Researcher: What is the target, and where does the binder sit?

Modeller: The target is a DUF7344 domain-containing protein from Halorussus. The site is a mostly helical surface where hydrophobic side chains are bordered by charged ones. All structures and outcomes here come from evaluating computer-built interfaces, not from measurement.

Researcher: The target sequence is: MSDTNRLGATDAENGLRTTETADDAALNQAFDVLGDRRRRAVLETLYAADEPARSIEDLAGVLARGPDGSDRERALVGLHHSTLPRLADEGVVDFDPRTDVVRYRGTDPLDELLDVLVDESDCPD

The starting design, an 87-residue minibinder, is: SYREILRRLMRFILRYLARVIRDVNEDDRREMERIRRRLEENFDSMSDEEIIRLGRRLIAILRAHARGPMAEFLEELFERIVRRMRQ

Its first and fourth helices face the target. What happens with valine in place of Phe12, in the first helix?

Modeller: That design is disfavored by the calculation. Phe12 rests against the target's Asn28 and Phe31, whereas valine meets Phe31 and Leu113. The binder shifts, and its Arg8, Arg11 and Arg15 lose contacts, suggesting that the large ring helps position this helix.

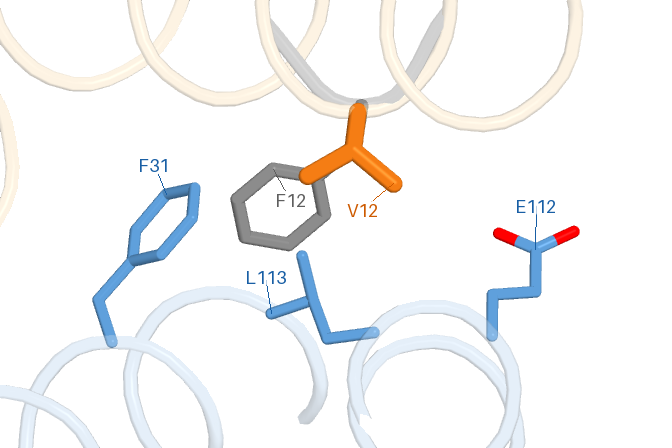
Valine in place of Phe12 near target Phe31 and Leu113, with the old side chain gray, the new one orange and target residues blue. The close-ups each come from a single predicted structure, whose polar contacts are dashed; the description keeps to bonds found in a majority of the models.

Researcher: And valine in place of Leu9, leucine in place of Phe12 and threonine in place of Leu77?

Modeller: The calculation strongly disfavors them. All three original residues touch the target's Phe31, so shrinking them together probably strips away its hydrophobic cover. No reliable pose emerges to confirm that.

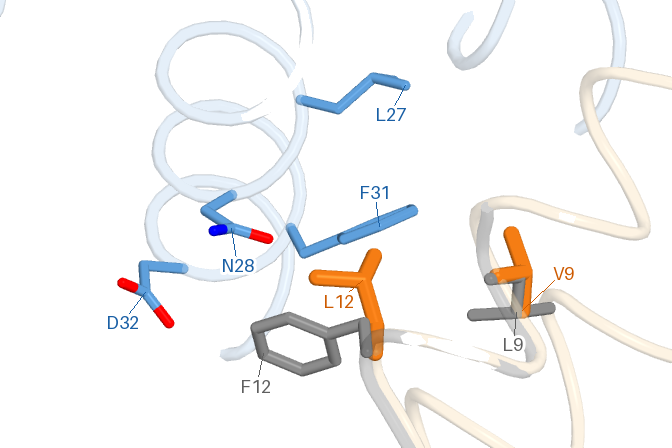
Leucine in place of Phe12 and valine in place of Leu9, overlaid on the earlier pose near target Asn28 and Phe31.

Researcher: What about valine in place of Ile5?

Modeller: It is disfavored. Ile5 lies against the target's Glu112, while the shorter valine meets Val116 in a shifted pose. New contacts form, but binder Leu9 leaves target Phe31, and binder Arg11 loses its salt bridge to target Asp24. Side-chain reach may matter here.

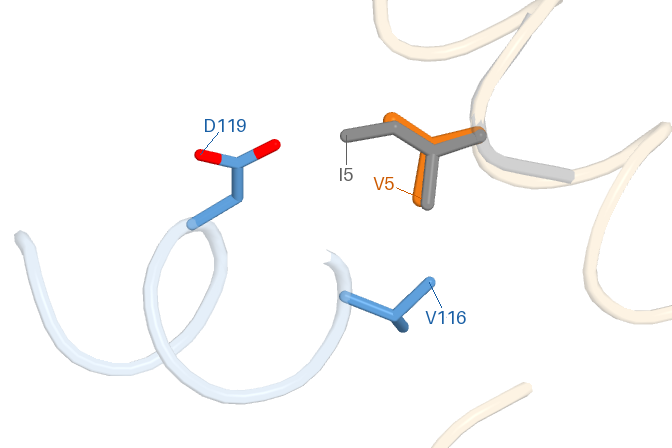
Valine in place of Ile5, with target Val116 and Asp119.

Researcher: In the fourth helix, how about aspartate in place of both Phe73 and Arg80, with serine in place of Leu77?

Modeller: This is disfavored too. The original residues cover a hydrophobic target patch that includes Leu34, Val116 and Leu117. In a different pose, Asp73 pairs with the target's Arg37 and Arg40, Ser77 hydrogen-bonds to its Glu120, and Asp80 finds no lasting partner. These polar contacts apparently cannot repay the lost burial.

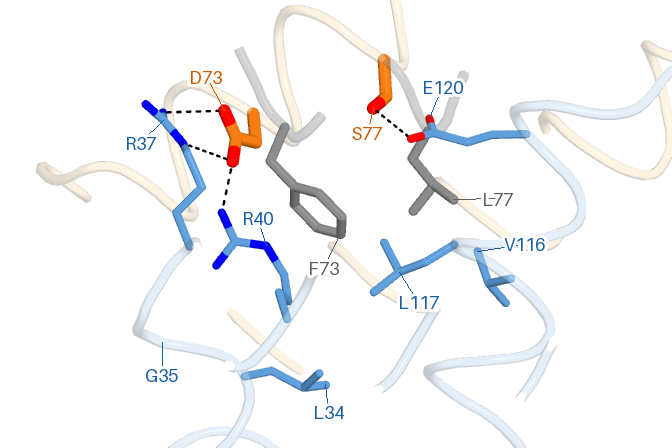
Aspartate in place of Phe73 and serine in place of Leu77, with target Arg37, Arg40 and Glu120.

Researcher: What does lysine in place of Arg80 do?

Modeller: It is strongly favored by the calculation, and this design becomes the current lead. Like arginine, lysine lies against the target's Val116 and Leu117 and hydrogen-bonds to the Leu117 backbone, but it also reaches the acidic Asp122. As the pose shifts, binder Pro69 and Glu72 engage target Arg37, the latter through a salt bridge, and binder Arg84 bonds to the backbone of target Val116. The predicted gain may owe much to this wider reseating.

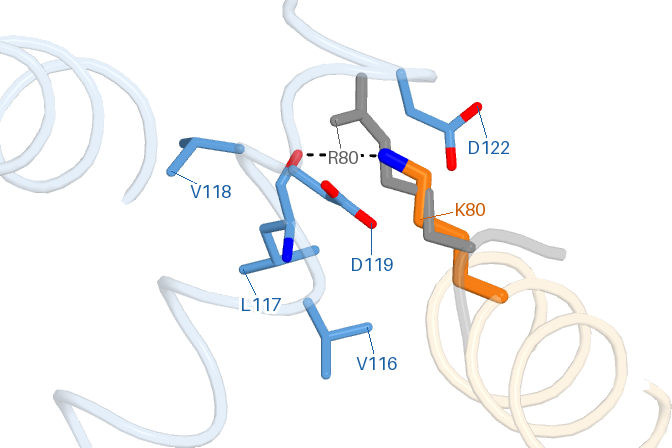
Lysine in place of Arg80, with target Val116, Leu117 and Asp122.

Researcher: With Lys80 kept, what about asparagine in place of Arg8, phenylalanine in place of Met70 and lysine in place of Phe73?

Modeller: That combination is heavily disfavored, and its pose is uncertain. In the current lead, Arg8 pairs with target Asp24, Met70 meets target Gly35, and Phe73 fills the hydrophobic patch. A charge there could be costly, though the replacements cannot be judged separately.

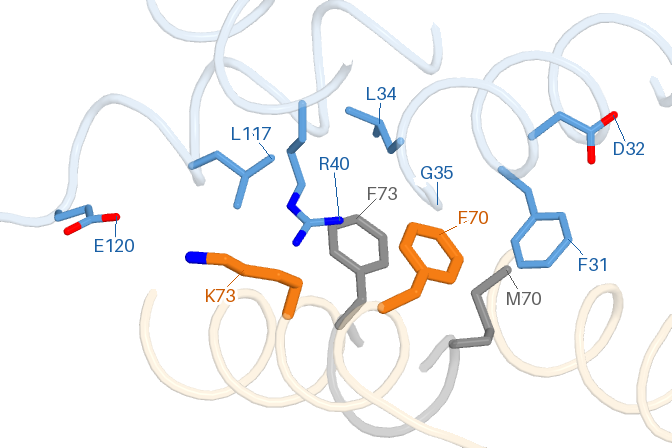
Lysine in place of Phe73 and phenylalanine in place of Met70, with target Phe31, Leu34 and Gly35.

Researcher: And lysine in place of Arg8, histidine in place of Leu9 and arginine in place of Leu77?

Modeller: Again the calculation strongly disfavors the design. Both leucines normally touch target Phe31. The binder now sits differently, with Lys8 pairing with target Asp119, Arg77 pairing with target Glu120, and His9 hardly engaged. Salt bridges seem a poor exchange for hydrophobic contact here.

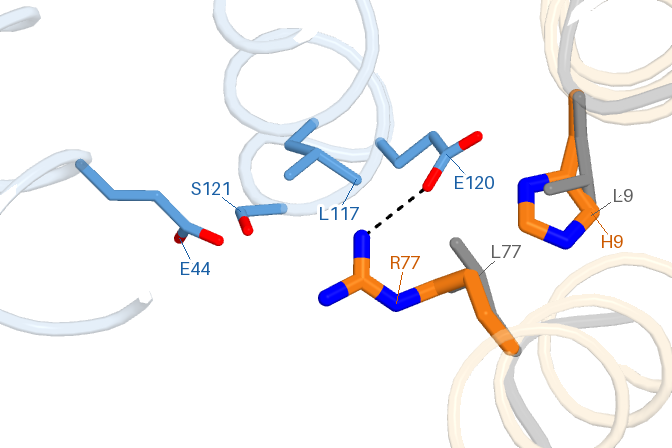
Arginine in place of Leu77 and histidine in place of Leu9, with target Leu117 and Glu120.

Researcher: How about tryptophan in place of Leu9, lysine in place of Arg15 and tyrosine in place of Phe73?

Modeller: They are disfavored by a wide margin. Trp9 still meets target Phe31, and Lys15 keeps a salt bridge to target Glu20. However, Tyr73 loses target Leu117, and the binder's Pro69 and Glu72 release target Arg37. The added bulk may disturb the fit.

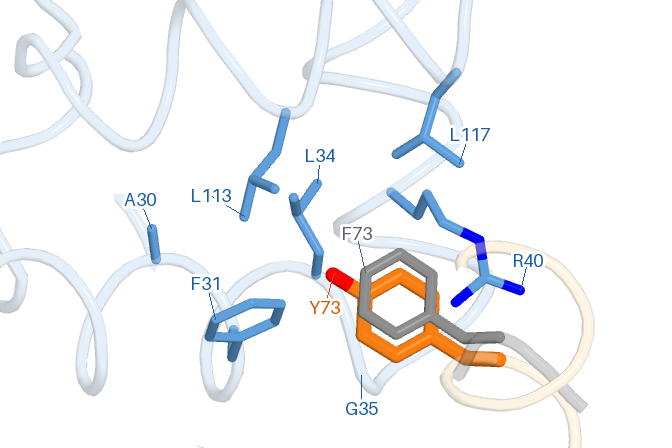
Tyrosine in place of Phe73, with target Phe31, Leu34, Arg40 and Leu117.

Researcher: What about glutamine in place of Arg15?

Modeller: The calculation is essentially indifferent, so the current lead stays. A hydrogen bond to target Asn28 replaces the salt bridge to target Glu20, and binder Pro69 loses target Arg37. Either polar partner seems adequate for position 15.

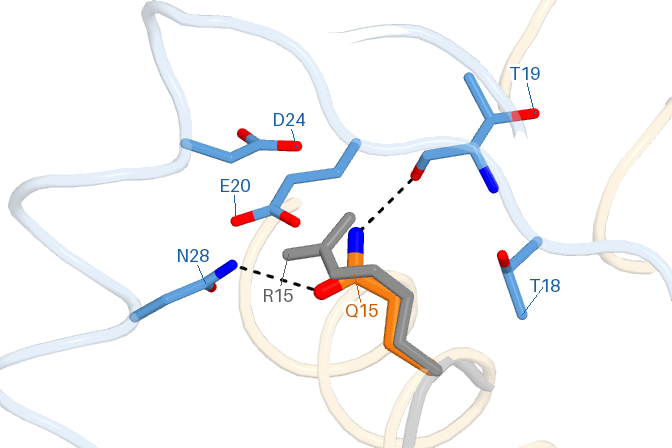
Glutamine in place of Arg15, with target Glu20 and Asn28.

Researcher: And isoleucine in place of Leu9, methionine in place of Arg11 and glutamine in place of Arg19?

Modeller: This design comes out about level and is not carried forward. Isoleucine preserves the contact with target Phe31, methionine gives up the salt bridge to target Asp24, and position 19 has no stable partner either way. That salt bridge appears dispensable in this combination.

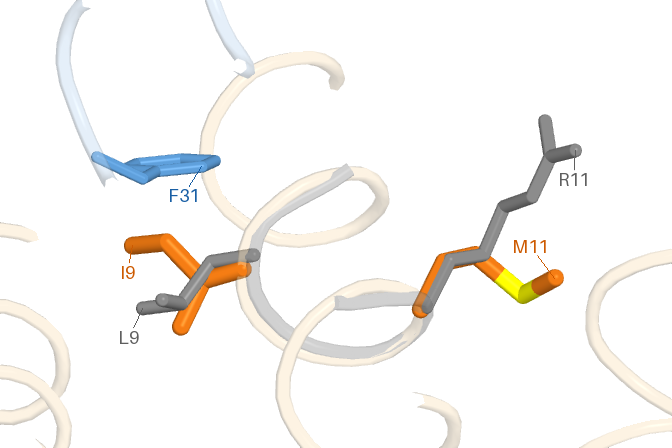
Isoleucine in place of Leu9 and methionine in place of Arg11, with target Phe31.

Researcher: What comes of methionine in place of Phe12, phenylalanine in place of Tyr16 and arginine in place of Glu72?

Modeller: The result is strongly disfavored. Arg72 puts a positive charge beside target Arg37, where glutamate makes a salt bridge, so repulsion is a plausible contributor. In the shifted pose, Met12 still meets target Phe31 and Phe16 grazes it, but the binder's Phe73 and Leu77 both lose it.

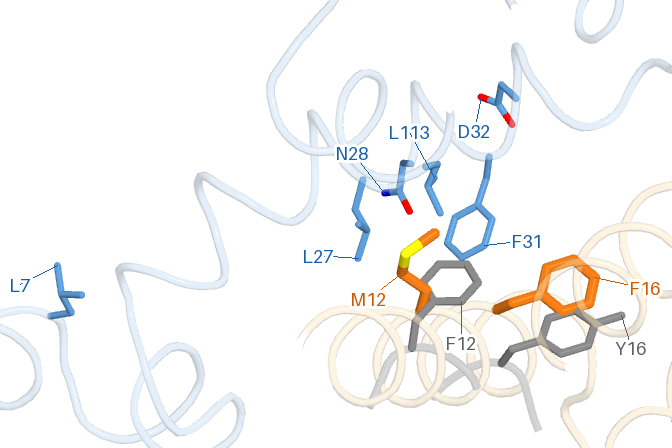
Methionine in place of Phe12 and phenylalanine in place of Tyr16, with target Leu27, Phe31 and Leu113.

Researcher: How about leucine in place of Ile5, histidine in place of Arg8 and lysine in place of Arg36?

Modeller: The calculation favors this design, making it the current lead. Ile5 only brushes the target's Glu112 and Leu113, while leucine, with a shift in pose, settles against both and against Leu27. His8 keeps the contact with target Leu27 and hydrogen-bonds to target Asp24 instead of forming a salt bridge. Position 36, in the second helix, stays out of steady contact. Closer packing by leucine is a plausible explanation, but no design isolates it.

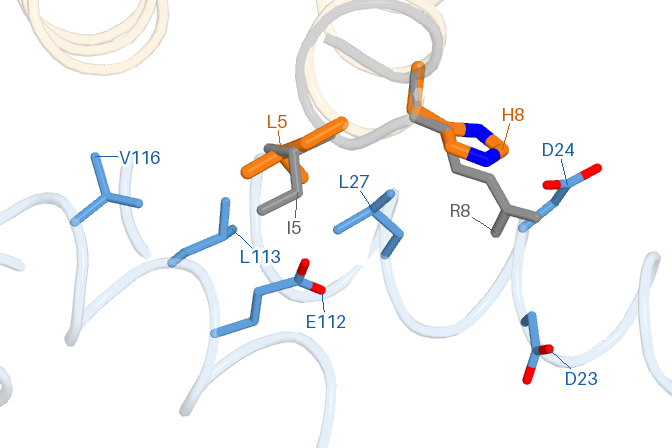
Histidine in place of Arg8 and leucine in place of Ile5, with target Asp24, Leu27, Glu112 and Leu113.

Researcher: With those three carried forward, what about tyrosine in place of Phe12?

Modeller: It is neither favored nor disfavored, so phenylalanine stays. The ring still lies against the target's Asn28 and Phe31, and the contact with its Asp32 becomes a hydrogen bond. Such a bond may add little when water can satisfy both partners.

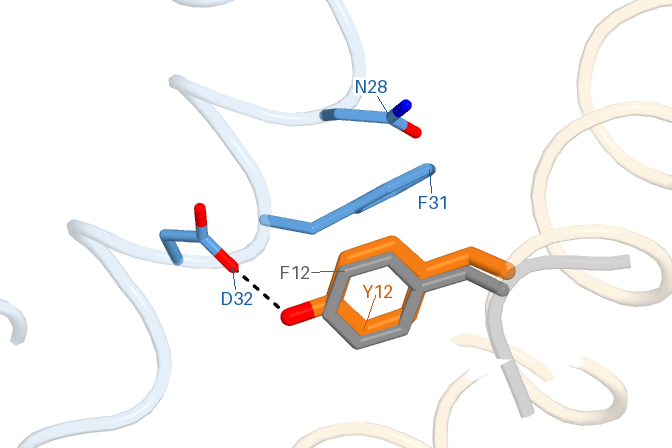
Tyrosine in place of Phe12, with target Asn28, Phe31 and Asp32.

Researcher: And serine in place of Tyr2, tryptophan in place of Phe73 and methionine in place of Ile81?

Modeller: Together they are heavily disfavored. Positions 2 and 81 have at most glancing contacts before and after. Trp73 loses target Phe31, while the binder's Met70, Glu72 and Leu77 also lose contacts. The bigger ring may unseat the fourth helix, although the other replacements could contribute.

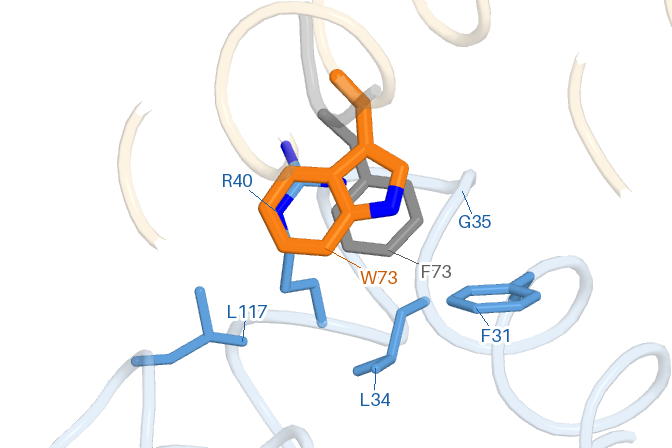
Tryptophan in place of Phe73, with target Phe31, Leu34, Arg40 and Leu117.

Researcher: What does arginine in place of Leu5 do?

Modeller: The calculation strongly disfavors it. Arginine forms a salt bridge with the target's Glu112 but abandons its Leu27 and Leu113, and binder His8 loses its bond to target Asp24. Despite the nearby acid, this position appears to need hydrophobic packing.

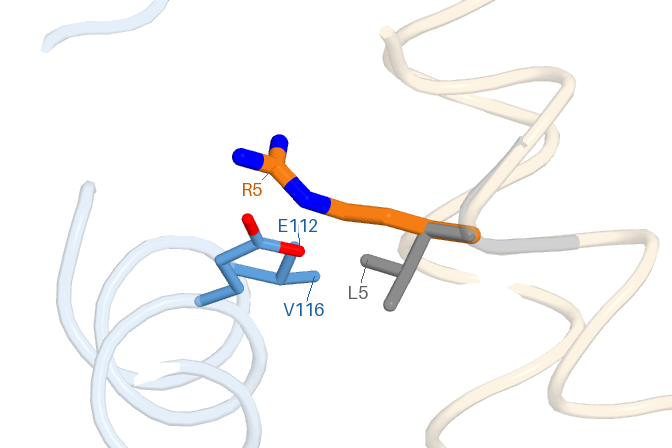
Arginine in place of Leu5, with target Glu112 and Val116.

Researcher: How about proline in place of Leu5, leucine in place of Phe73 and threonine in place of Ile81?

Modeller: That design is also strongly disfavored. Pro5 loses leucine's contacts and, like Thr81, merely skims target Val116. Leu73 no longer reaches the target's Phe31 or Gly35, and the pose shifts. Reduced packing and proline's tendency to disrupt helices could both matter.

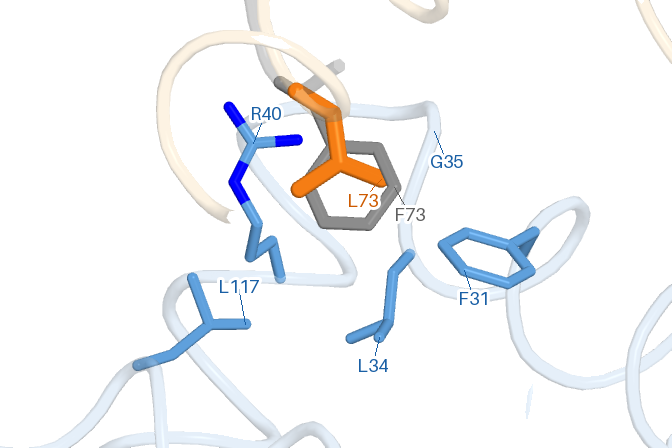
Leucine in place of Phe73, with target Phe31, Leu34, Gly35 and Leu117.

Researcher: And methionine in place of Leu9, isoleucine in place of Pro69 and phenylalanine in place of Arg84?

Modeller: They are disfavored by a large margin. Met9 keeps target Phe31, and Ile69 touches target Asp36 as well as Arg37. Phe84 lies against the target's Val116 and Asp119 but cannot reproduce arginine's salt bridge to Asp119 or its bond to the Asp115 backbone. Those losses may contribute, along with contacts lost by the binder's Leu5, Met70 and Phe73.

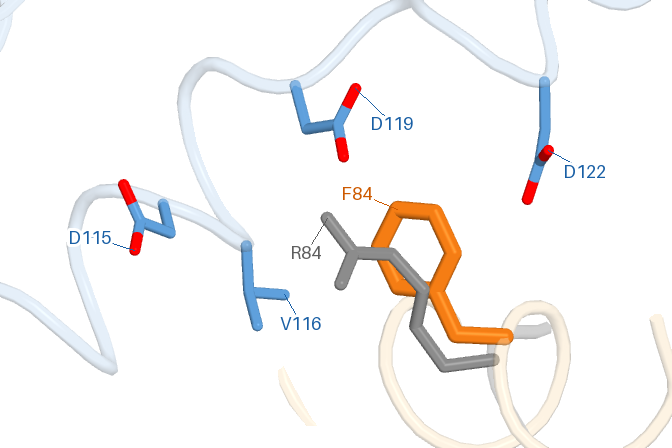
Phenylalanine in place of Arg84, with target Asp115, Val116 and Asp119.

Researcher: What about lysine in place of Leu5?

Modeller: It is strongly disfavored by the calculation. Lysine touches the target's Glu112 and Val116 but misses Leu27 and Leu113, and the binder's His8 and Arg84 lose hydrogen bonds. As with arginine, a long charged chain seems unable to stand in for leucine.

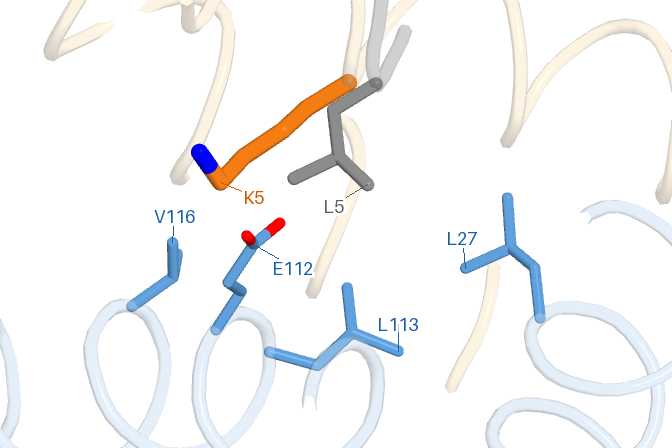
Lysine in place of Leu5, with target Leu27, Glu112, Leu113 and Val116.

Researcher: And glutamine in place of Met70?

Modeller: The calculation disfavors it. Met70 nestles against target Gly35, and their backbones share a hydrogen bond. Glutamine only grazes the target's Asp32 and Gly35, and the binder's Leu5, Glu72 and Phe73 lose contacts too. A polar amide may sit less snugly on the flat surface that glycine leaves.

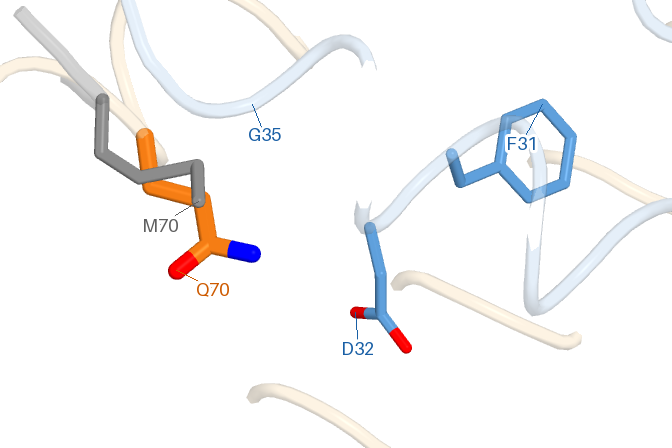
Glutamine in place of Met70, with target Phe31, Asp32 and Gly35.

Researcher: Which design is best overall?

Modeller: The one carrying Leu5, His8, Lys36 and Lys80. It is strongly favored over the start, and its interface is predicted with confidence.

Its sequence is: SYRELLRHLMRFILRYLARVIRDVNEDDRREMERIKRRLEENFDSMSDEEIIRLGRRLIAILRAHARGPMAEFLEELFEKIVRRMRQ

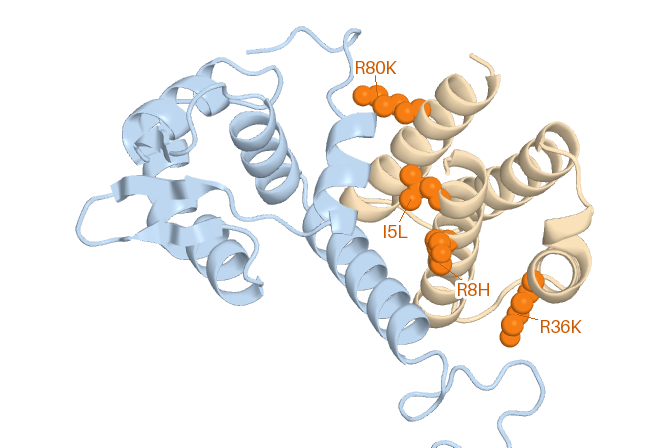
The whole final complex, with the target pale blue, the binder pale orange and side chains that differ from the start as orange spheres.

Researcher: So what does this target want from a binder?

Modeller: The predictions favor a closely fitted hydrophobic center over the target's Leu27, Phe31, Leu34, Leu113, Val116 and Leu117. On the binder's first helix, that means leucine at 5, leucine or perhaps isoleucine at 9, and phenylalanine or tyrosine at 12. On the fourth, it means methionine at 70, phenylalanine at 73 and leucine at 77.

Around that center, the clearest predicted preference is lysine over arginine at 80. The best design also matches His8 with target Asp24, Glu72 with target Arg37, and Arg84 with target Asp119, while position 15 accepts arginine or glutamine.

The predictions argue against valine at 5 or 12, a positive charge at 5, and glutamine at 70. Resizing Phe73, making 73 or 77 polar, reversing the charge at 72 and removing it at 84 also look unpromising, though that evidence comes only from combined replacements. Throughout, a new salt bridge is not favored when it costs central hydrophobic contact.